A nanobody against an ArsR family regulator

An arginine on a target loop, flanked by aromatic and acidic side chains from the nanobody, marked the binding site. The target was an ArsR family transcriptional regulator from Hyphomicrobiales. All structures and changes in binding described here came from computation, not measurement.

Target sequence: MQQTKFFQCLSDETRLRALLLFEDERELCVCELSHALDQQQPKISRHMAAMREAGIVSSERKAQWVFYSLNKTMPVWQKEILVAAIRGNKDDPQTIKDKKRLANMTGRPERNAVA

Starting nanobody, numbered sequentially along the chain: DVQLVESGGGLVQAGGSLRVSCAASGRTSSIYAMGWFRQAPGKEREFVAAIIWIGDSTYYADSVKGRFTISRDSAKNTVYLQMNSLKPEDTAVYYCAARVDGAIIHVRYPDEYDYWGQGTQVTVSS

Initially, the binder's CDR3 met that arginine, Arg26, and reached target Leu70 and the helix carrying Lys79, Glu80, Val83 and Arg87. CDR2 lay against the same helix. Each trial was made from and compared with the reference, the best design up to that point.

Trial 1. I52M/A103Y ranked lower than the starting design and was dropped. Binder Ile52 had rested on target Val83, and binder Ala103 against target Lys79 and Glu80. The variant could not be placed reliably; tyrosine may have crowded the helix, but neither substitution was tested alone.

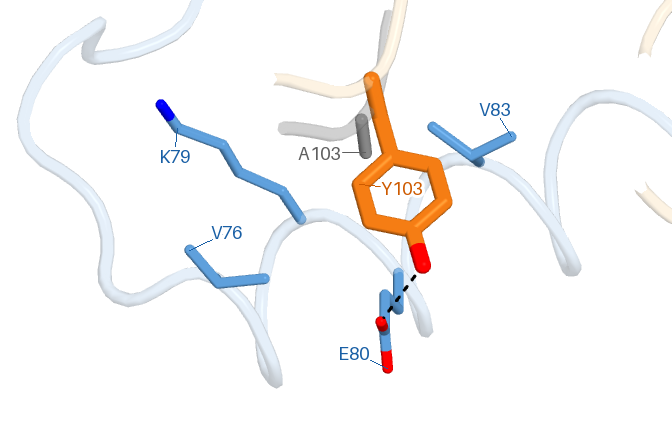
A103Y beside target Val76, Lys79, Glu80 and Val83, with the old side chain gray, the new one orange and target residues blue. Each close-up shows one of several predicted models, with close polar atoms joined by dashes; only those that persist from model to model count as bonds in the text.

Trial 2. I52E/I105V was predicted to improve binding and became the reference. Binder position 52 traded packing on target Val83 for a salt bridge with Arg87. Binder Val105 still touched target Leu70, met Ile86 instead of Leu82, and added a backbone hydrogen bond to Arg87. Binder Tyr59 and the Ile104 backbone also bonded to that arginine, while Thr58 lost its bond to target Lys90. The new network plausibly explained the pair's gain.

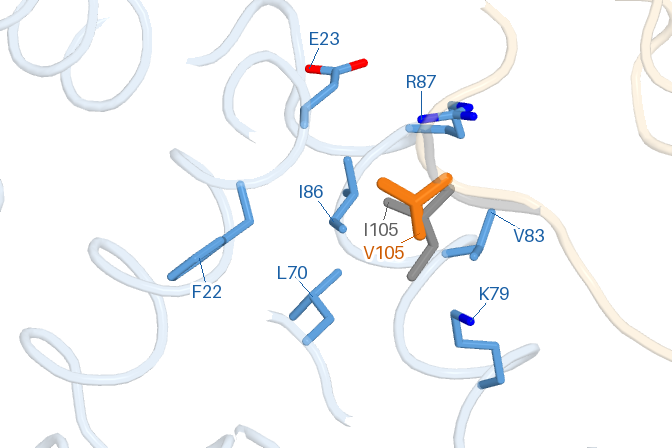
I105V among target Leu70, Val83, Ile86 and Arg87.

Trial 3. H106Q was predicted to bind more weakly and was set aside. Like histidine, glutamine hydrogen-bonded to the backbone of target Phe22 and Glu25, and it added a bond to Arg26. However, binder Tyr32, Ala103 and Val105 lost packing on target Glu80, Val83 and Ile86, respectively, which may have outweighed the new contacts.

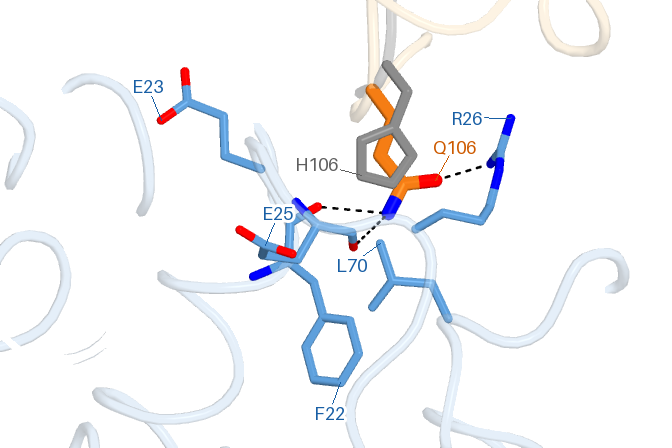
H106Q near target Phe22, Glu25, Arg26 and Leu70.

Trial 4. V105A ranked far lower, leaving the reference unchanged. Binder Val105 had nestled against target Leu70 and Ile86, and with alanine no dependable complex emerged. Removing two methyl groups probably left this hydrophobic patch underfilled.

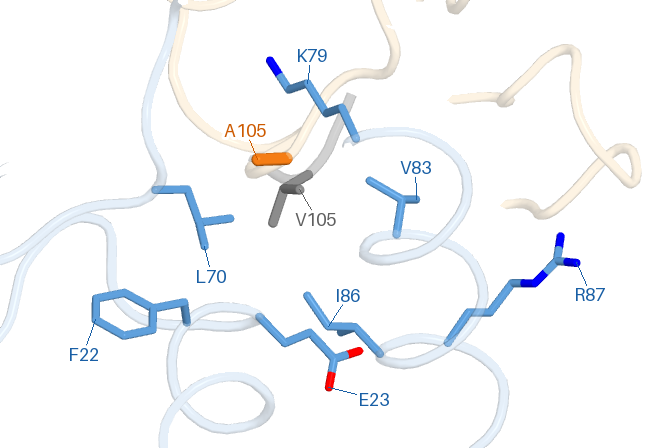
V105A with target Leu70, Val83, Ile86 and Arg87.

Trial 5. V105D/Y109W was predicted to impair binding severely and was discarded. Its placement was uncertain. Aspartate would have brought a charge to target Leu70 and Ile86, although tryptophan might also have disturbed the packing of binder position 109 on target Arg26.

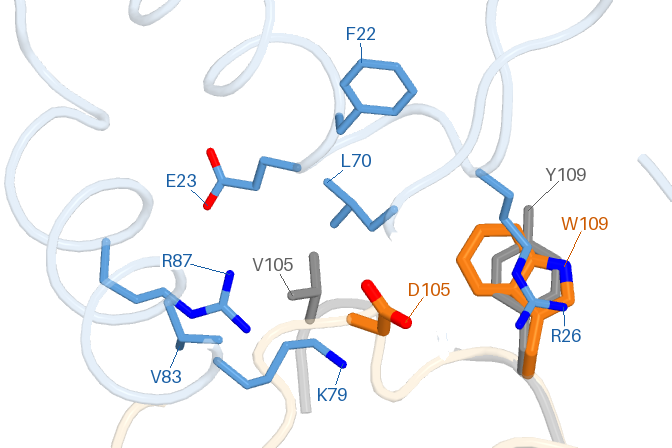
V105D/Y109W laid onto the earlier design's pose, near target Arg26, Leu70, Val83 and Arg87.

Trial 6. With R99Y/Y109H, the design ranked far lower and was not kept. Binder Arg99 had sat near the like charge of target Lys79, and binder Tyr109 had leaned on target Arg26. Without a trustworthy model of the variant, the loss could not be assigned to either substitution.

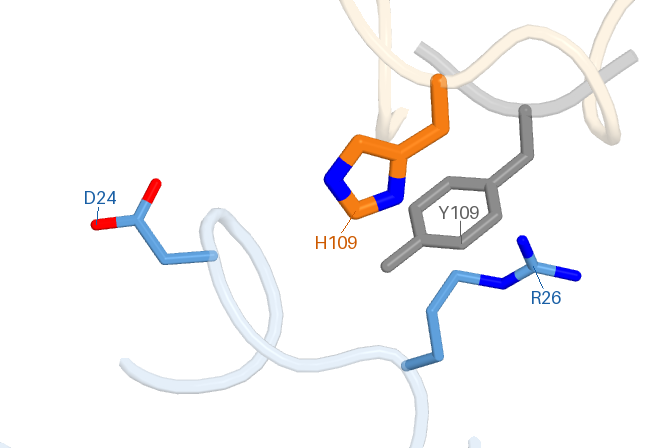
Y109H beside target Asp24 and Arg26.

Trial 7. Y59T/A103D was predicted to bind much more weakly, so the reference stood. No reliable arrangement was found. Threonine was probably too short to reproduce the hydrogen bond from binder Tyr59 to target Arg87, and aspartate may have been repelled by target Glu80.

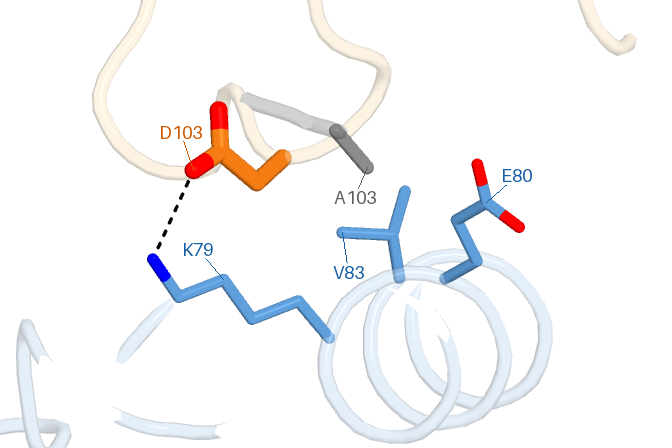
A103D facing target Lys79, Glu80 and Val83.

Trial 8. S57T/A103P ranked higher, and both substitutions were carried forward. Binder position 57 had no lasting contact before or after, while Pro103 lay against target Lys79, Glu80 and Val83 as alanine had. Binder Val105 lost its contact with target Ile86. The contacts did not explain the gain; proline may have stiffened CDR3, but its effect was not isolated.

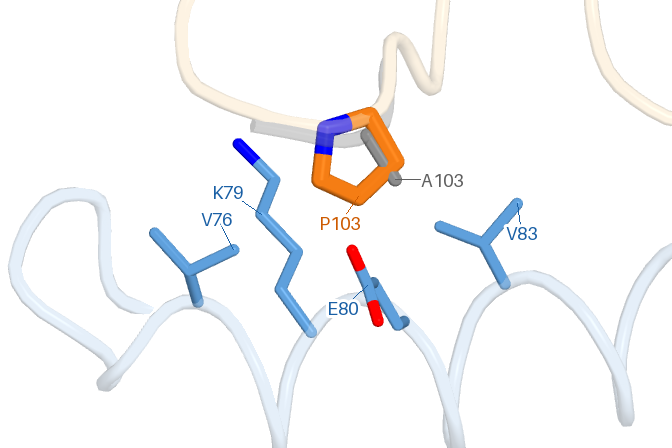
A103P alongside target Val76, Lys79, Glu80 and Val83.

Trial 9. V107M/Y109F was predicted to impair binding and was dropped. Binder Met107 only grazed target Arg87, as valine had, and binder Phe109 preserved the packing on target Arg26. The backbone hydrogen bond from binder Val105 to target Arg87 disappeared, suggesting an indirect shift in the loop.

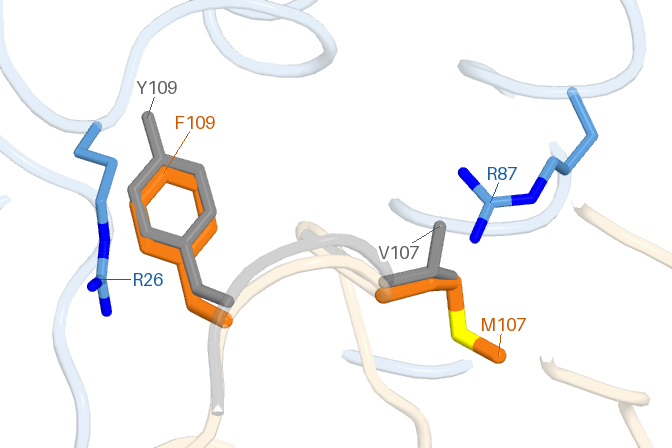
V107M/Y109F with target Arg26 and Arg87.

Trial 10. Y32A/H106S ranked far lower and was rejected. Binder position 32 lost its hydrogen bond and packing with target Glu80. Binder Ser106 bonded to the backbone of target Glu23 instead of Phe22 and Glu25, and no longer lay against Arg26, which also lost its salt bridge with binder Glu112. Either truncation could have been costly.

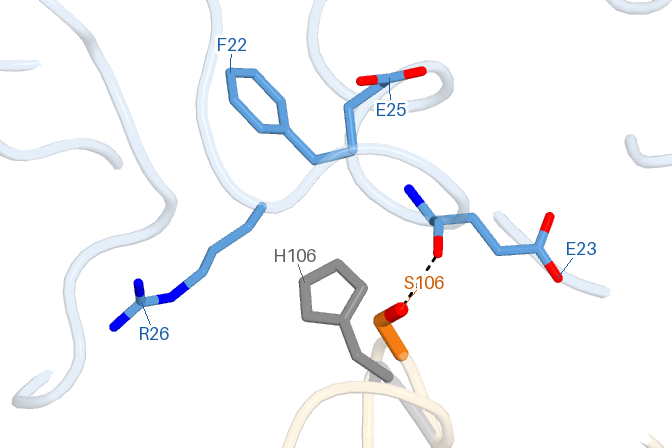
H106S near target Phe22, Glu23, Glu25 and Arg26.

Trial 11. D56G left predicted binding about the same, and the reference retained aspartate. Neither residue at this CDR2 position engaged the target steadily, consistent with the neutral result.

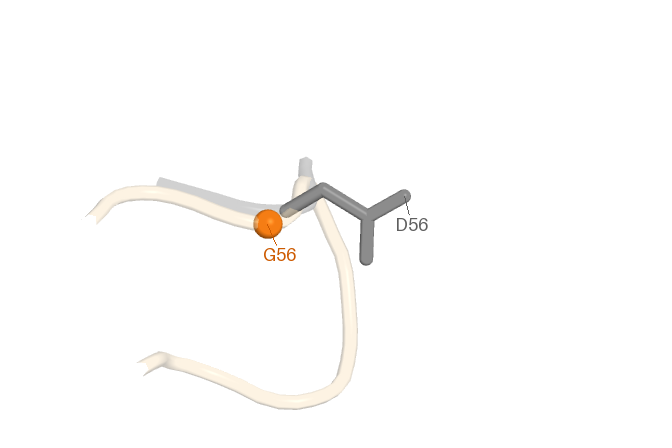
D56G, with no target residue close enough to be drawn.

Trial 12. P103G/V105I was predicted to bind far more weakly and went no further. Binder Gly103 merely brushed the helix residues that proline had covered. Binder Ile105 met target Glu23, Val83 and Ile86, giving up Leu70 and the backbone bond to Arg87. A new salt bridge from binder Asp101 to target Lys79 apparently could not compensate for what may have been a looser, displaced loop.

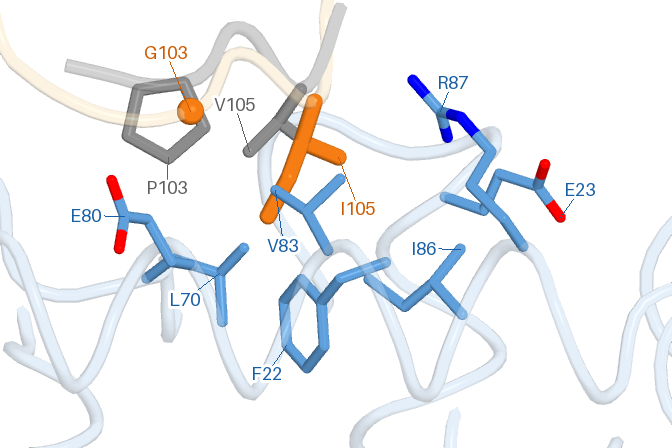
P103G/V105I among target Glu23, Leu70, Glu80, Val83, Ile86 and Arg87.

Trial 13. P103E/Y109D ranked far lower, and the reference held. The variant had no credible position on the target. Despite the nearby positive charges of target Lys79 and Arg26, acidic side chains may have been poor replacements for the rings that had rested against them.

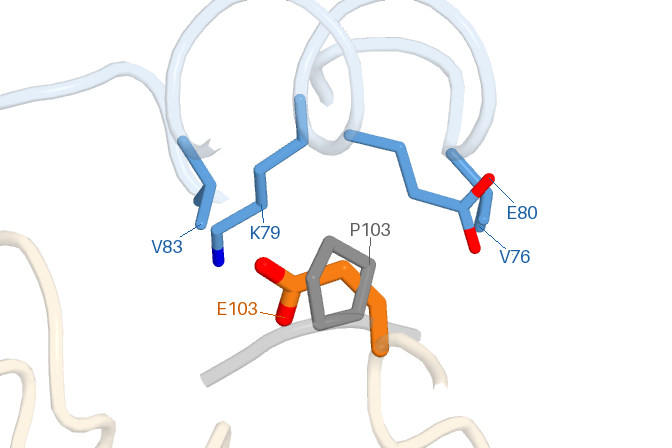
P103E beside target Val76, Lys79, Glu80 and Val83.

Trial 14. R99Q was predicted to bind more tightly and became the reference. Binder Gln99 made no persistent contact, but it removed a positive charge near target Lys79, and binder Val105 regained target Ile86. Relief of repulsion was a likely reason. Tyrosine had also removed that charge in trial 6, where its bulk or the accompanying Y109H may have masked any benefit.

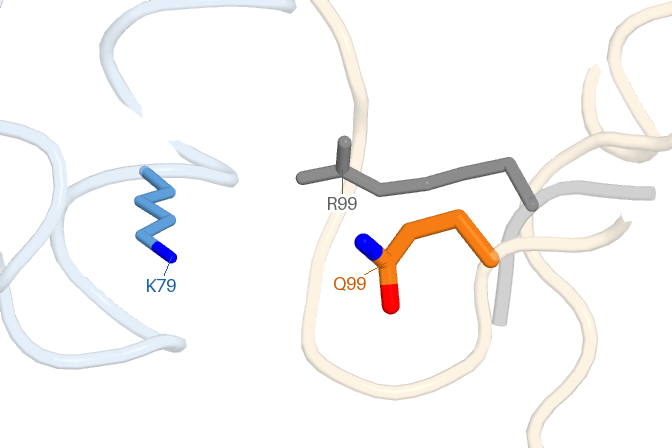
R99Q near target Lys79.

Trial 15. E52D/Y109F was predicted to impair binding greatly and was not adopted. Binder Asp52 kept the salt bridge to target Arg87, and CDR2 gained packing along the helix. Binder Phe109 still touched target Arg26, but that arginine lost its packing with binder His106 and its salt bridge with binder Glu112. The shorter acid may have drawn the binder toward the helix, though the missing tyrosine hydroxyl could also have mattered.

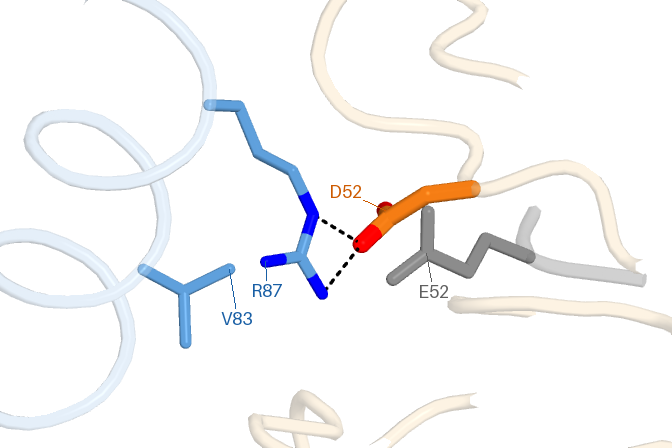
E52D with target Val83 and Arg87.

Trial 16. G102W/H106K ranked far lower and was discarded. Binder Gly102 had only skimmed target Val76, whereas binder His106 had bonded to the backbone of target Phe22 and Glu25. With no reliable complex to inspect, crowding by tryptophan and repulsion between lysine and target Arg26 remained conjectures.

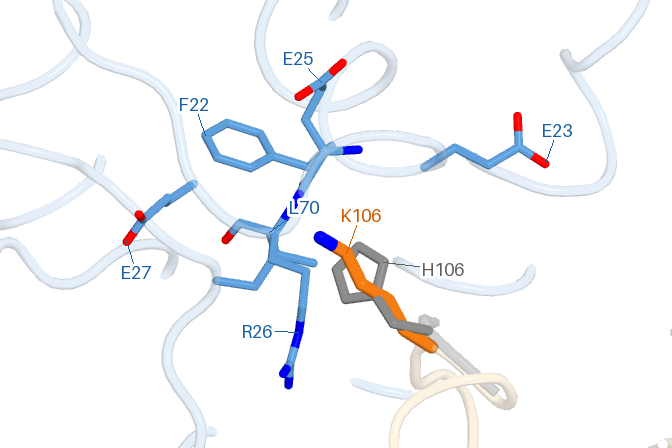
H106K laid onto the earlier design's pose, near target Phe22, Glu25 and Arg26.

Trial 17. D101Y/P103E was predicted to bind much more weakly, leaving the reference in place. Binder Asp101 had made only glancing contact with target Val76 and Lys79, and the variant's orientation was unresolved. As in trial 13, replacing proline with an acid near target Glu80 was a plausible but unisolated cause.

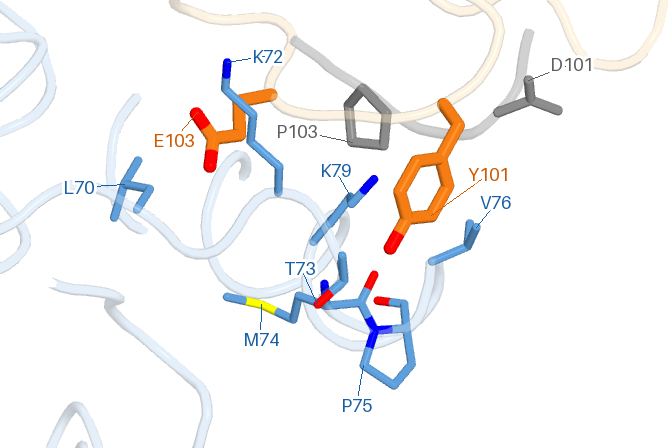
D101Y/P103E laid onto the earlier design's pose, near target Leu70, Lys72, Val76 and Lys79.

The best design came from trial 14. It carried I52E/S57T/R99Q/A103P/I105V, ranked far higher than the start, and had a confidently predicted interface.

Final sequence: DVQLVESGGGLVQAGGSLRVSCAASGRTSSIYAMGWFRQAPGKEREFVAAIEWIGDTTYYADSVKGRFTISRDSAKNTVYLQMNSLKPEDTAVYYCAAQVDGPIVHVRYPDEYDYWGQGTQVTVSS

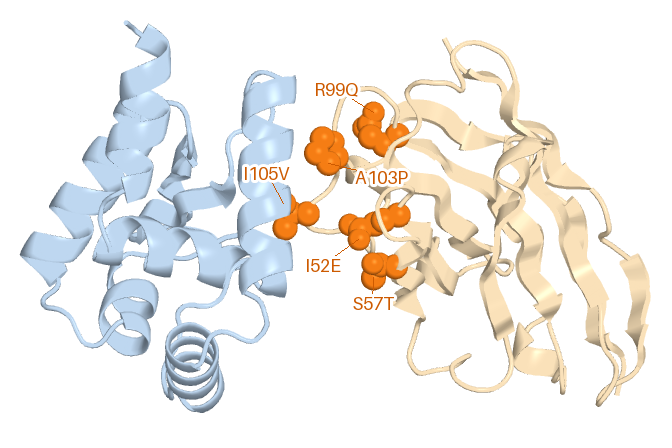
The final complex, with the target pale blue, the binder pale orange and side chains that differ from the start as orange spheres.

The predictions favored a binder that engaged both target arginines and fitted the hydrophobic surface between them. Target Arg87 was held by binder Glu52, Tyr59 and the backbone of positions 104 and 105. Target Arg26 was met by the binder's acidic Asp111 and Glu112 and the rings of Tyr109 and His106, with the histidine also bonding to the target backbone. Valine at binder position 105 suited target Leu70 and Ile86, a compact, nonpolar proline at binder position 103 suited the helix face, and binder Tyr32 bonded to target Glu80. Near target Lys79, neutral glutamine was preferred to arginine at binder position 99.

The predictions argued against shrinking binder Val105 or replacing His106. Acids at 103 or 105, glycine or tyrosine at 103, and replacements of Tyr109 also fared poorly, although each was seen only alongside another substitution.